# Editing a nanobody against an Actinomycetota deaminase

The starting design is a nanobody of 123 residues with no settled position on its target, a deaminase from Actinomycetota. All structures and binding outcomes described here are computer predictions rather than measurements.

The target sequence, which may be one domain of the enzyme: MPFIRAWRYDVSQPVAHYSASYRAGDLLFVSGQLGLADGSLVEGVELQTAQALTNAQGVLMDHGLTLADVVKCTVFMTDIENFSTINSVYADAFGEHRPSRSAIAVKALPLGGLVEIEAIAHISSP

The starting nanobody: QVQLVESGGGLVQAGGSLRLSCAASGSISSFNTMGWYRQAPGKERELVAAITFSGLPAYADSVKGRFTISRDNAKNTVYLQMNSLKPEDTAVYYCNFRLRDPDSPDLEIEEYWGKGTPVTVSS

A model of the two together, with the target as the first chain:
Amino acid sequence: MPFIRAWRYDVSQPVAHYSASYRAGDLLFVSGQLGLADGSLVEGVELQTAQALTNAQGVLMDHGLTLADVVKCTVFMTDIENFSTINSVYADAFGEHRPSRSAIAVKALPLGGLVEIEAIAHISSP
Amino acid sequence: QVQLVESGGGLVQAGGSLRLSCAASGSISSFNTMGWYRQAPGKERELVAAITFSGLPAYADSVKGRFTISRDNAKNTVYLQMNSLKPEDTAVYYCNFRLRDPDSPDLEIEEYWGKGTPVTVSS
């Protein structure tokens, strides 16, 4: 019998068939990140955006990379009226670095998320 | 060019605390991601904590809840507050600065390292 509580908080359960990241040549693909902290969504779109970026940076860190290495982002939101708030947090995190980006409103995100961010990073050899 | 100078390492007993500092100087843009790596004898260098210019931190699982990264952008300095230190935290700690130049034809990233500051945690 599955334990329903564990399924809701652990998106890496055996039934989830994807990796947190995947390297292909010089590119690292980072799966979409929700604004989860300690298994729960933080409150509101502003904090969820900051947390999603923090989580994406955490995945990048497993590969020795940071947000500075990101070359493409896709930003999903459930309400286009949140775009200016999401964009403000996003812009602060990237500063003068401007990866290519798609931003799109969708019907729903997993776990009731308000924002989800996926990334592609370049693995360079300086 | 960017230069990084670490300080604050030393010998401390298990359960103790240390605060590392890394001052960056030179030609610095507002976009910079700074971090701390560590390398124990015989092990690969690992990323311990990173922080964006706007202050968004990330941590390795092994240090979450014990270490805190912060930065002072006016001083171009990043800090690592290390609490509840364990013998397993013994390593040379390196400050790292990464910069991606969006105007480069090759989208080059520049990476800078400090000389390292040794931390020893005795039992």
């Amino acid at each position: 019998m599955p334990f329903i509580r564990a399924w809701r908080y652990d998106v890496s359960q055996p039934v989830a068939h994807y990796s947190a990241s995947y390297r292909a040549g010089d590119l690292l693909f980072v799966s979409g990140q929700l604004g989860l902290a300690d298994g729960s969504l933080v409150e509101g779109v502003e904090l969820q955006t900051a947390q999603a970026l923090t989580n994406a940076q955490g995945v990048l860190m497993d590969h020795g990379l940071t947000l500075a290495d990101v070359v493409k982002c896709t930003v999903f939101m459930t309400d286009i009226e949140n775009f200016s708030t999401i964009n403000s947090v996003y812009a602060d995190a990237f500063g003068e670095h401007r990866p290519s980006r798609s931003a799109i409103a969708v019907k729903a995100l997993p776990l009731g998320g308000l924002v989800e961010i996926e990334a592609i990073a370049h693995i360079s050899s300086p | 060019q960017v230069q990084l100078v670490e300080s604050g390492g030393g010998l401390v007993q298990a359960g103790g605390s240390l605060r590392l500092s890394c001052a960056a100087s030179g030609s610095i843009s507002s976009f910079n991601t700074m971090g701390w790596y560590r390398q124990a004898p015989g092990k690969e260098r690992e990323l311990v904590a990173a922080i964006t210019f706007s202050g968004l931190p990330a941590y390795a699982d092994s240090v979450k809840g014990r270490f805190t990264i912060s930065r002072d952008n006016a001083k171009n300095t990043v800090y690592l507050q290390m609490n509840s230190l364990k013998p397993e935290d013994t390593a040379v700690y390196y400050c790292n600065f990464r910069l991606r130049d969006p105007d480069s034809p090759d989208l080059e990233i520049e990476e800078y390292w400090g000389k390292g500051t040794p931390v020893t945690v005795s039992s």

Residues are numbered sequentially along each chain, not by an antibody convention. Every edit is in the binder, whose three binding loops are CDR1, CDR2 and CDR3. Each mutant is compared with the baseline, the best design so far, and its edits carry forward only if it improves on that design.

## Phenylalanine 31 to tyrosine, proline 57 to tyrosine, arginine 98 to asparagine

Tyrosines at 31 in CDR1 and 57 in CDR2, with asparagine at 98 in CDR3, are predicted to be deleterious. The edits add hydroxyls, release a backbone constraint and remove a positive charge. Neither design has a reliable placement, so contacts cannot explain the loss.

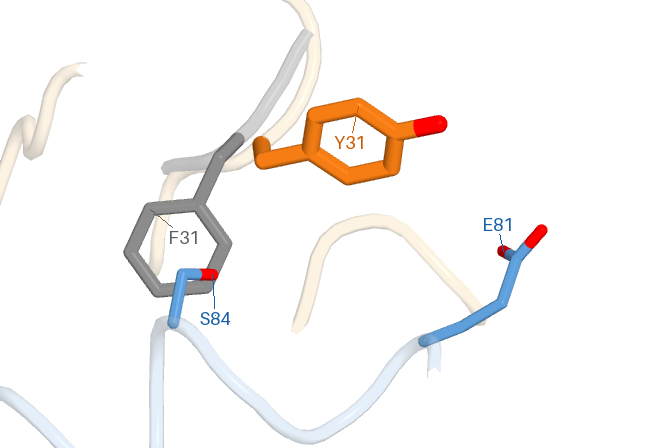
Phenylalanine 31 to tyrosine near target Glu81 and Ser84, with the earlier binder overlaid on the mutant's pose, the old side chain gray, the new one orange and target residues blue. Dashes in these pictures mark polar contacts in a single prediction; the text goes by what most predictions agree on, which may be fewer bonds.

## Alanine 58 to glutamine

With glutamine at 58 in CDR2, the nanobody is predicted to bind more weakly. A methyl group becomes a longer, polar side chain that needs more room, and the binder's position stays uncertain.

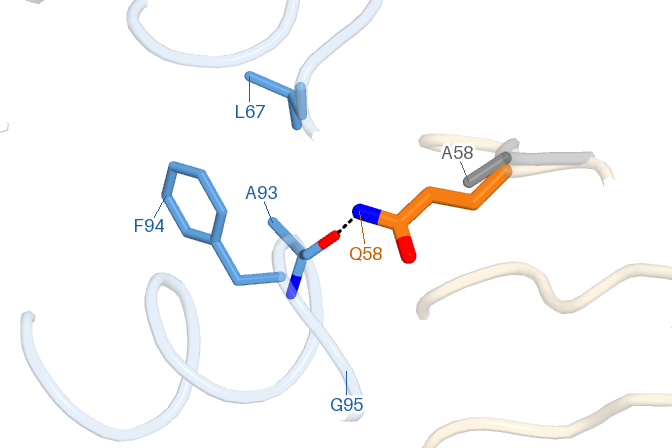
Alanine 58 to glutamine, overlaid in the mutant's pose, with target Leu67, Ala93, Phe94 and Gly95.

## Isoleucine 109 to tyrosine

Tyrosine in place of Ile109 in CDR3 is predicted to be deleterious. A broad ring with a polar tip may suit this position less than a compact hydrocarbon does, though there are no dependable contacts to compare.

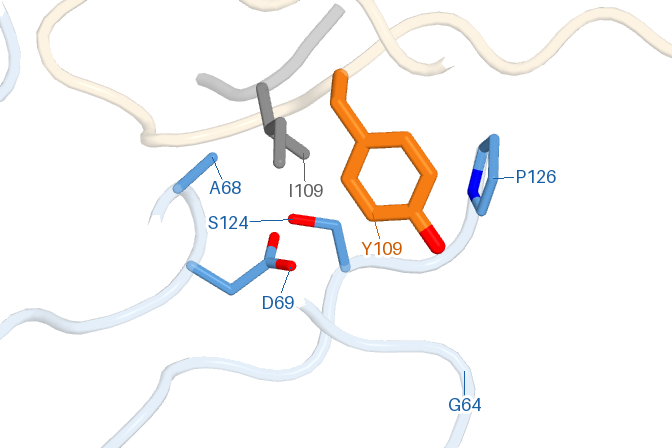
Isoleucine 109 to tyrosine, with target Gly64, Ala68, Asp69, Ser124 and Pro126.

## Isoleucine 109 to methionine

Methionine at 109 is predicted to be neutral, and the baseline keeps isoleucine. The pose remains unresolved, but both side chains are hydrophobic and similar in volume, which may make them interchangeable.

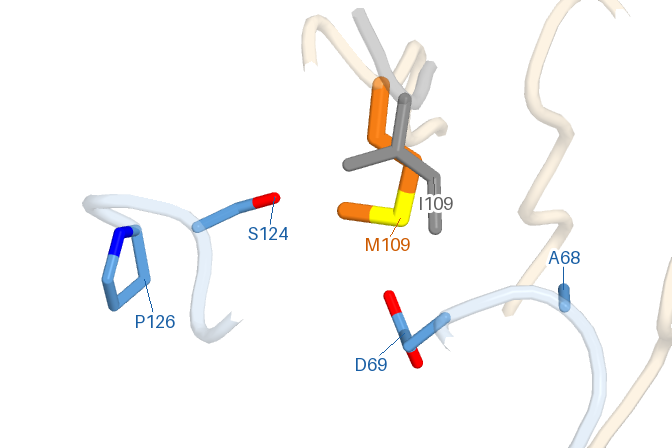
Isoleucine 109 to methionine, with target Ala68, Asp69, Ser124 and Pro126.

## Isoleucine 109 to threonine

The Thr109 mutant is predicted to bind more weakly, again without a clear placement. Threonine keeps isoleucine's branching but is smaller and more polar. Together, the substitutions suggest a preference for a medium-sized, nonpolar side chain.

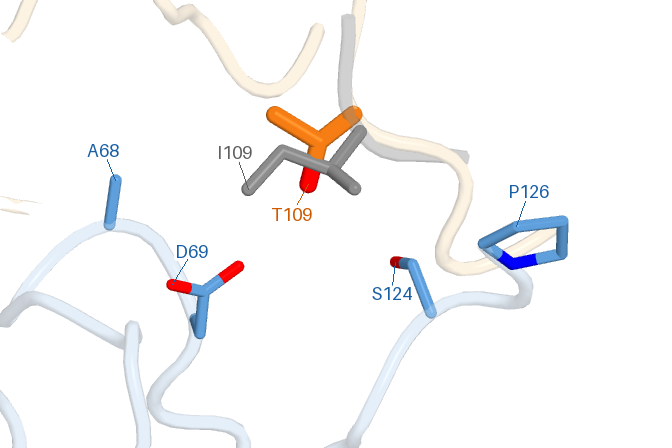
Isoleucine 109 to threonine, with target Ala68, Asp69, Ser124 and Pro126.

## Arginine 100 to tryptophan

Replacing Arg100 in CDR3 with tryptophan is predicted to be deleterious. A flexible, charged side chain gives way to a bulky aromatic one, and the structures are too uncertain to show which property matters.

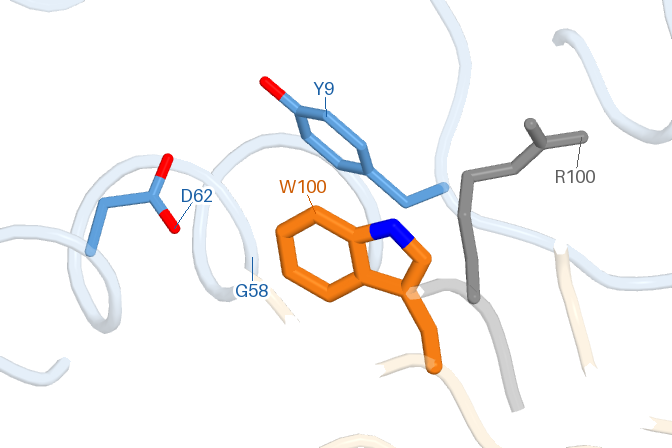
Arginine 100 to tryptophan, overlaid in the mutant's pose, with target Tyr9, Gly58 and Asp62.

## Serine 54 to threonine, arginine 98 to tyrosine, arginine 100 to threonine

The mutant carrying Thr54, Tyr98 and Thr100 is predicted to bind more weakly. CDR2 gains a methyl group while CDR3 loses two positive charges. No definite interface emerges, and the effects cannot be separated.

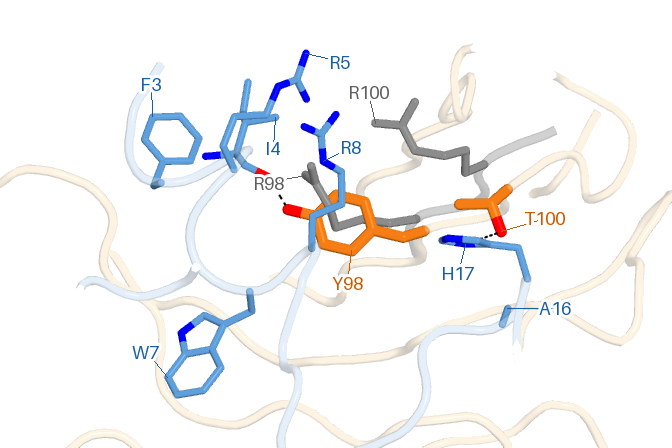
Arginine 100 to threonine and arginine 98 to tyrosine, overlaid in the mutant's pose, with target residues including Phe3, Arg5, Trp7 and His17.

## Leucine 56 to alanine

Trimming Leu56 in CDR2 to alanine is predicted to be deleterious. Alanine offers much less hydrophobic surface to bury, a plausible cost, although neither design has a trustworthy pose.

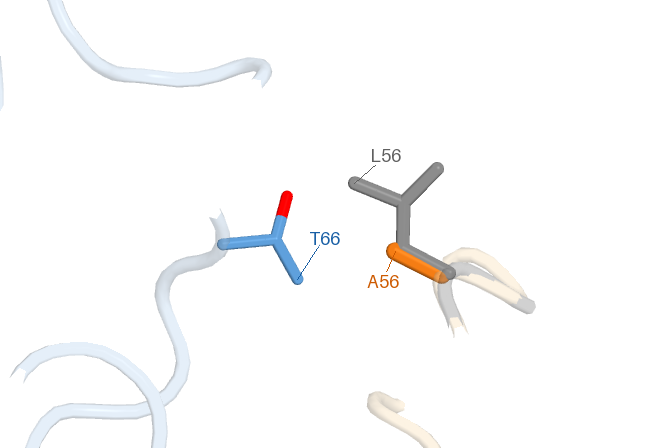
Leucine 56 to alanine, overlaid in the mutant's pose, with target Thr66.

## Arginine 98 to lysine

Lysine at 98 gives a mutant predicted to bind more weakly. Its placement is unresolved, but since the charge is preserved, arginine's reach or its flat, hydrogen-bonding guanidinium group may be what counts.

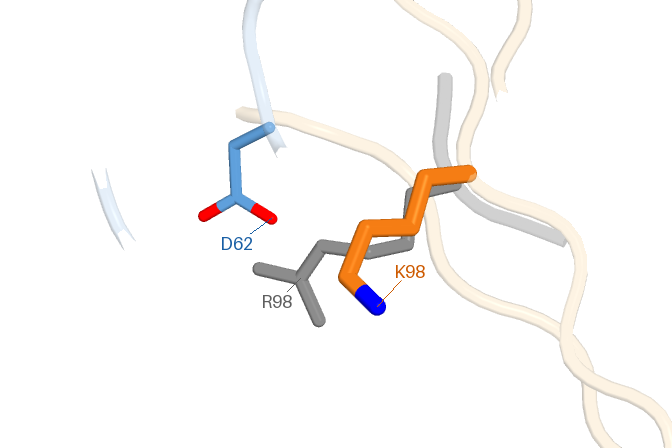
Arginine 98 to lysine, overlaid in the mutant's pose, with target Asp62.

## Glutamate 111 to tyrosine

Exchanging Glu111 in CDR3 for tyrosine is predicted to be deleterious. An aromatic ring replaces a negative charge, with no reliable contacts to account for the result.

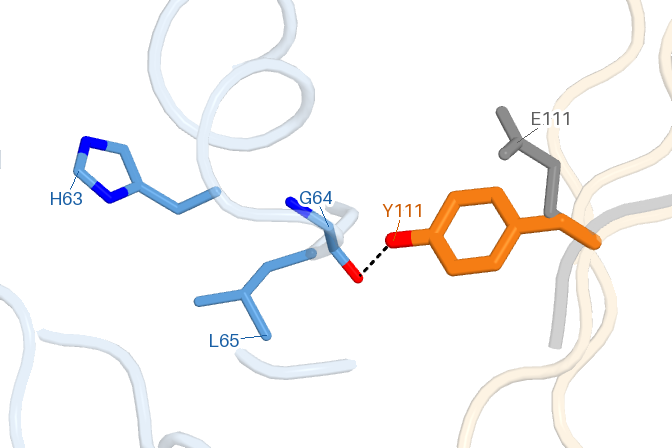
Glutamate 111 to tyrosine, overlaid in the mutant's pose, with target His63, Gly64 and Leu65.

## Threonine 52 to glutamine

With glutamine at 52 in CDR2, the binder is predicted to bind more weakly. It still lacks a settled position, so a preference for a compact, branched residue over a long, polar one is only a tentative reading.

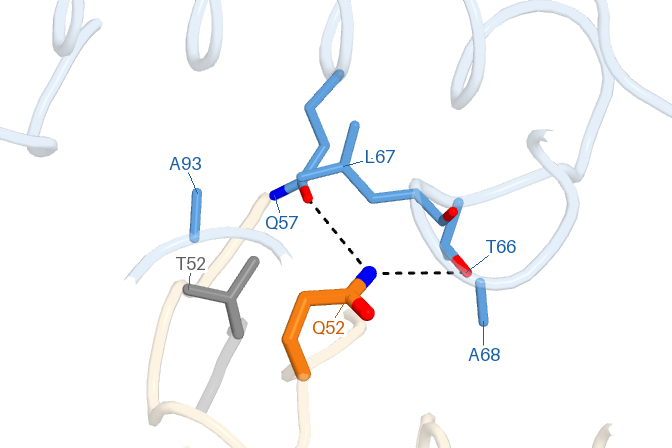
Threonine 52 to glutamine, with target Gln57, Thr66, Leu67, Ala68 and Ala93.

## Phenylalanine 31 to leucine, threonine 33 to glutamine, leucine 56 to histidine

Combining Leu31, Gln33 and His56 is predicted to be deleterious. CDR1 loses a ring and gains an amide, while position 56 becomes more polar. The uncertain pose offers no explanation, and the starting design remains the baseline.

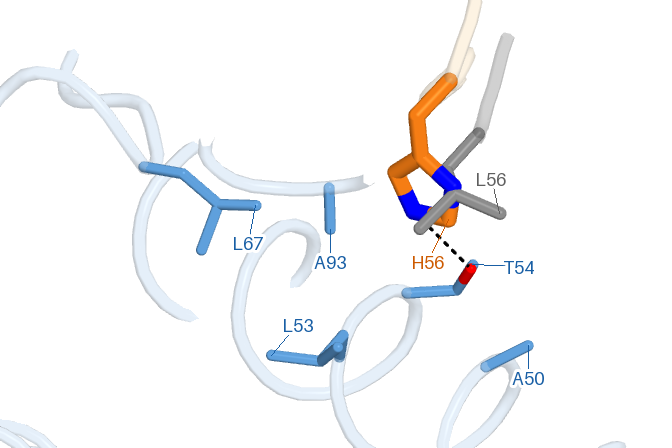
Leucine 56 to histidine, with target Ala50, Leu53, Thr54, Leu67 and Ala93.

## Alanine 58 to glycine

The Gly58 mutant is predicted to bind far more tightly and becomes the baseline. The nanobody now takes a well-defined position, with Gly58 just grazing Gln57 and Met61 on a target helix. Nearby, binder Leu56 rests against target Ala50 and Leu53, and binder Thr52 against target Leu67 and Ala93.

Such light contact by Gly58 is unlikely to explain the gain directly. Removing the methyl group may let CDR2 approach the helix, or glycine may permit a backbone shape that other residues resist. Either reading fits the earlier loss with glutamine.

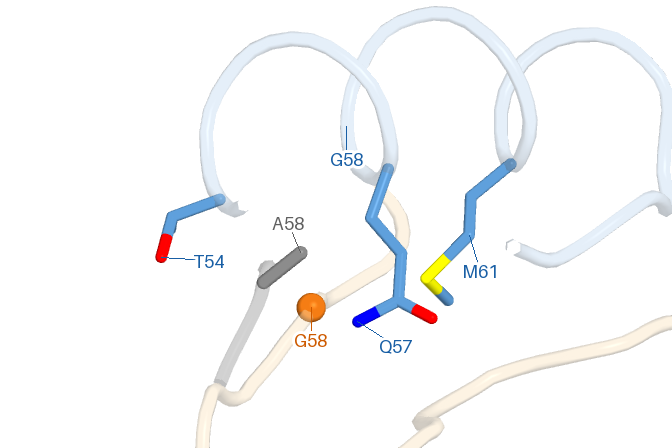
Alanine 58 to glycine, with target Thr54, Gln57, Gly58 and Met61.

## Threonine 52 to isoleucine, leucine 56 to phenylalanine, arginine 100 to lysine

Introducing Ile52, Phe56 and Lys100 is predicted to be strongly beneficial, and all three join Gly58 in the baseline. The binder shifts on the target. Ile52 lies against target Thr66 and Ala68, where threonine met Leu67 and Ala93. Phe56 gives up target Ala50, keeps Leu53 and a backbone hydrogen bond to Gln57, and adds packing against Thr54, Gln57, Leu67 and Ala93. Its broad ring seems well suited to this largely nonpolar patch between helices.

In the previous baseline, Arg100 forms a salt bridge with target Asp69, hydrogen-bonds to Ala68 and His122, and leans on His97. Lys100 has no persistent contact. Binder Ala50 also leaves target Thr66, and binder Ser54 leaves target Asp92. In exchange, new hydrogen bonds link binder Thr33 to target Thr66, the binder's Pro57 backbone to target Gln57, and binder Arg98 to the target's Gly64 backbone. The gains apparently outweigh the losses, but no single edit can take the credit.

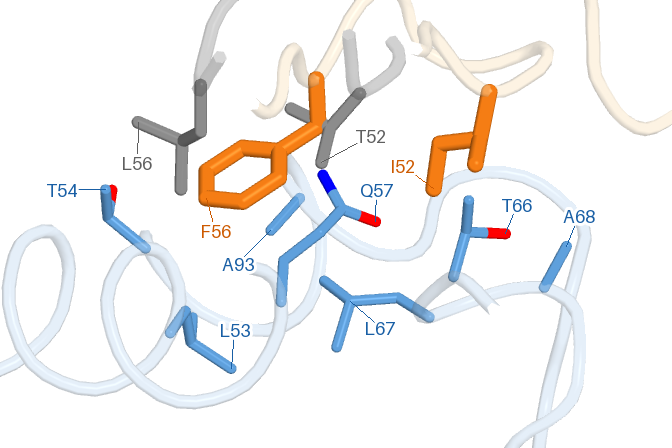
Leucine 56 to phenylalanine and threonine 52 to isoleucine, with target Leu53, Thr54, Gln57, Thr66, Leu67, Ala68 and Ala93.

## Serine 54 to threonine, glycine 58 to phenylalanine, arginine 98 to serine

With Thr54, Phe58 and Ser98, the nanobody is predicted to bind far more weakly. In the baseline, Ser54 and Arg98 hydrogen-bond to the target backbone at Ala93 and Gly64, respectively, and Gly58 sits beside the helix. The mutant loses its defined pose altogether. Crowding by a ring at 58 would fit the other results there, but the edits to the hydrogen-bonding residues may also contribute.

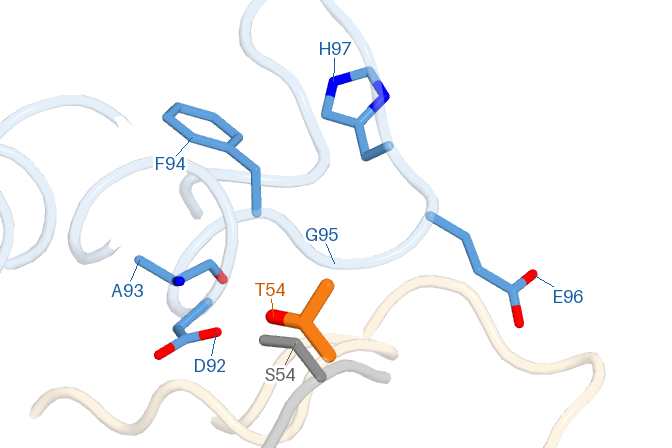
Serine 54 to threonine, with the mutant overlaid on the baseline's pose beside target Asp92 through His97.

## Asparagine 32 to serine, threonine 33 to serine, isoleucine 109 to threonine

Serines at 32 and 33 with threonine at 109 are predicted to be deleterious. Position 32 only brushes target Ala68 in either form. Ser33 loses the hydrogen bond to target Thr66, and Thr109 scarcely reaches target Ser124, against which isoleucine packs. Elsewhere, binder Ile52 gains target Leu67, while Phe56 loses its packing on target Gln57. Since Thr109 is also unfavorable alone in the starting design, it plausibly bears part of the cost.

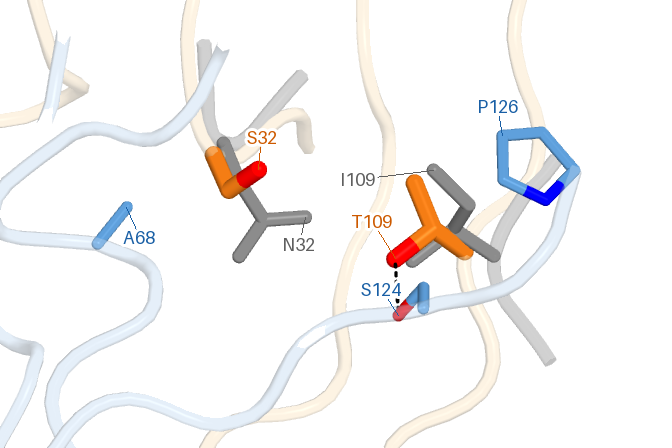
Isoleucine 109 to threonine and asparagine 32 to serine, with target Ala68, Ser124 and Pro126.

## Threonine 33 to serine, serine 104 to glycine, leucine 107 to isoleucine

The combination of Ser33, Gly104 and Ile107 is predicted to be neutral and is not kept. Ser33 again loses the bond to target Thr66, and position 104 in CDR3 has no lasting contact either way. Whereas Leu107 only skims target Ser124, Ile107 makes a backbone hydrogen bond to it and rests on target His122. Binder Asn32 gains a bond to the target's Ala68 backbone as Arg98 loses its bond to target Gly64. These changes may roughly cancel.

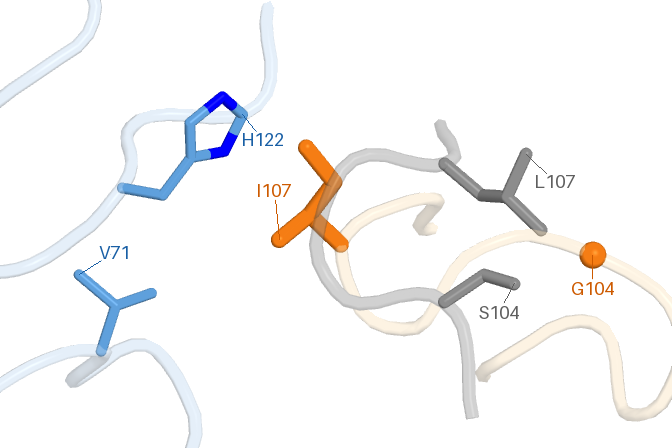
Leucine 107 to isoleucine and serine 104 to glycine, overlaid in the mutant's pose, with target Val71 and His122.

## Glutamate 108 to histidine

Histidine at 108 in CDR3 is predicted to be neutral, so the baseline stands. Glutamate makes only glancing contact with target Ser125, and histidine holds none, suggesting a peripheral position. A new backbone hydrogen bond between binder Leu107 and target Ser124 brings no evident net benefit.

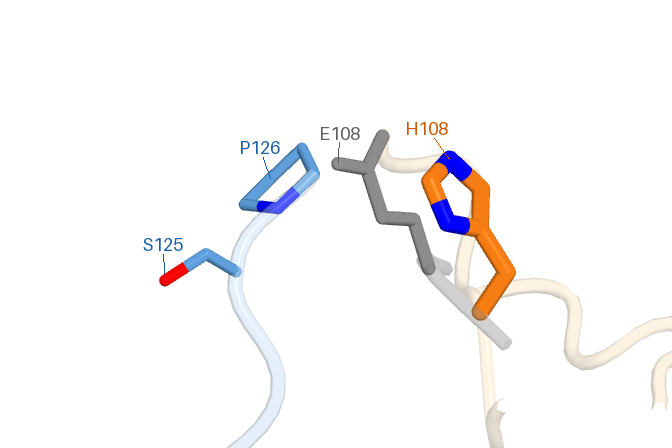
Glutamate 108 to histidine, with target Ser125 and Pro126.

## The resulting design and what the target asks of it

The best design combines threonine 52 to isoleucine, leucine 56 to phenylalanine, alanine 58 to glycine and arginine 100 to lysine. It is predicted to bind far more tightly than the start, through a confidently modelled interface.

Its sequence: QVQLVESGGGLVQAGGSLRLSCAASGSISSFNTMGWYRQAPGKERELVAAIIFSGFPGYADSVKGRFTISRDNAKNTVYLQMNSLKPEDTAVYYCNFRLKDPDSPDLEIEEYWGKGTPVTVSS

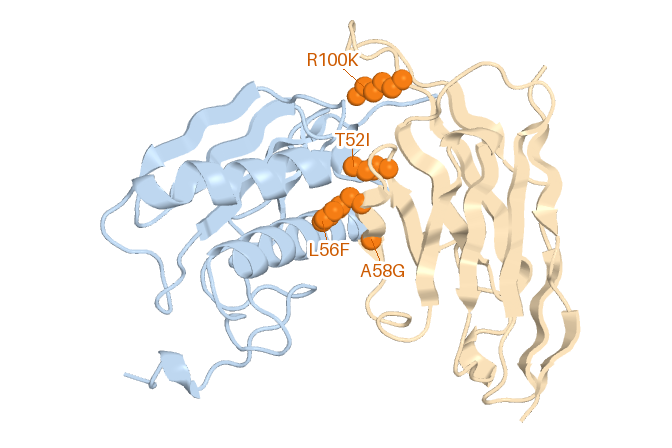
The whole final complex, with the target pale blue, the binder pale orange and the side chains that differ from the start as orange spheres.

The predictions favor a binder whose CDR2 lies close against the target's helices. Glycine at binder position 58 has the clearest support, as the only edit predicted to be beneficial alone. Hydrophobic residues at 52 and 56 are favored as part of a set that includes Lys100: isoleucine against target Thr66 and Ala68, and phenylalanine across Leu53, Leu67 and Ala93. Binder Ala50 and framework Leu47 extend this packing to target Met61.

Around that core, the modelled interface uses small hydroxyl side chains at binder positions 33 and 54, the Pro57 backbone and arginine at 98 for hydrogen bonds, although those from 33 and 98 appear replaceable by contacts elsewhere. At the target's C-terminal tail, the predictions favor isoleucine or methionine at binder position 109, beside Ser124, and keeping Glu111, beside Pro126.

The single edits, all made before the pose settles, argue against a larger side chain at 58, alanine at 56, glutamine at 52, lysine at 98, tryptophan at 100, tyrosine or threonine at 109, and tyrosine at 111. Overall, the predictions favor bulk where a nonpolar patch can receive it, at 56, and as little as possible at 58, where the binder passes the helix.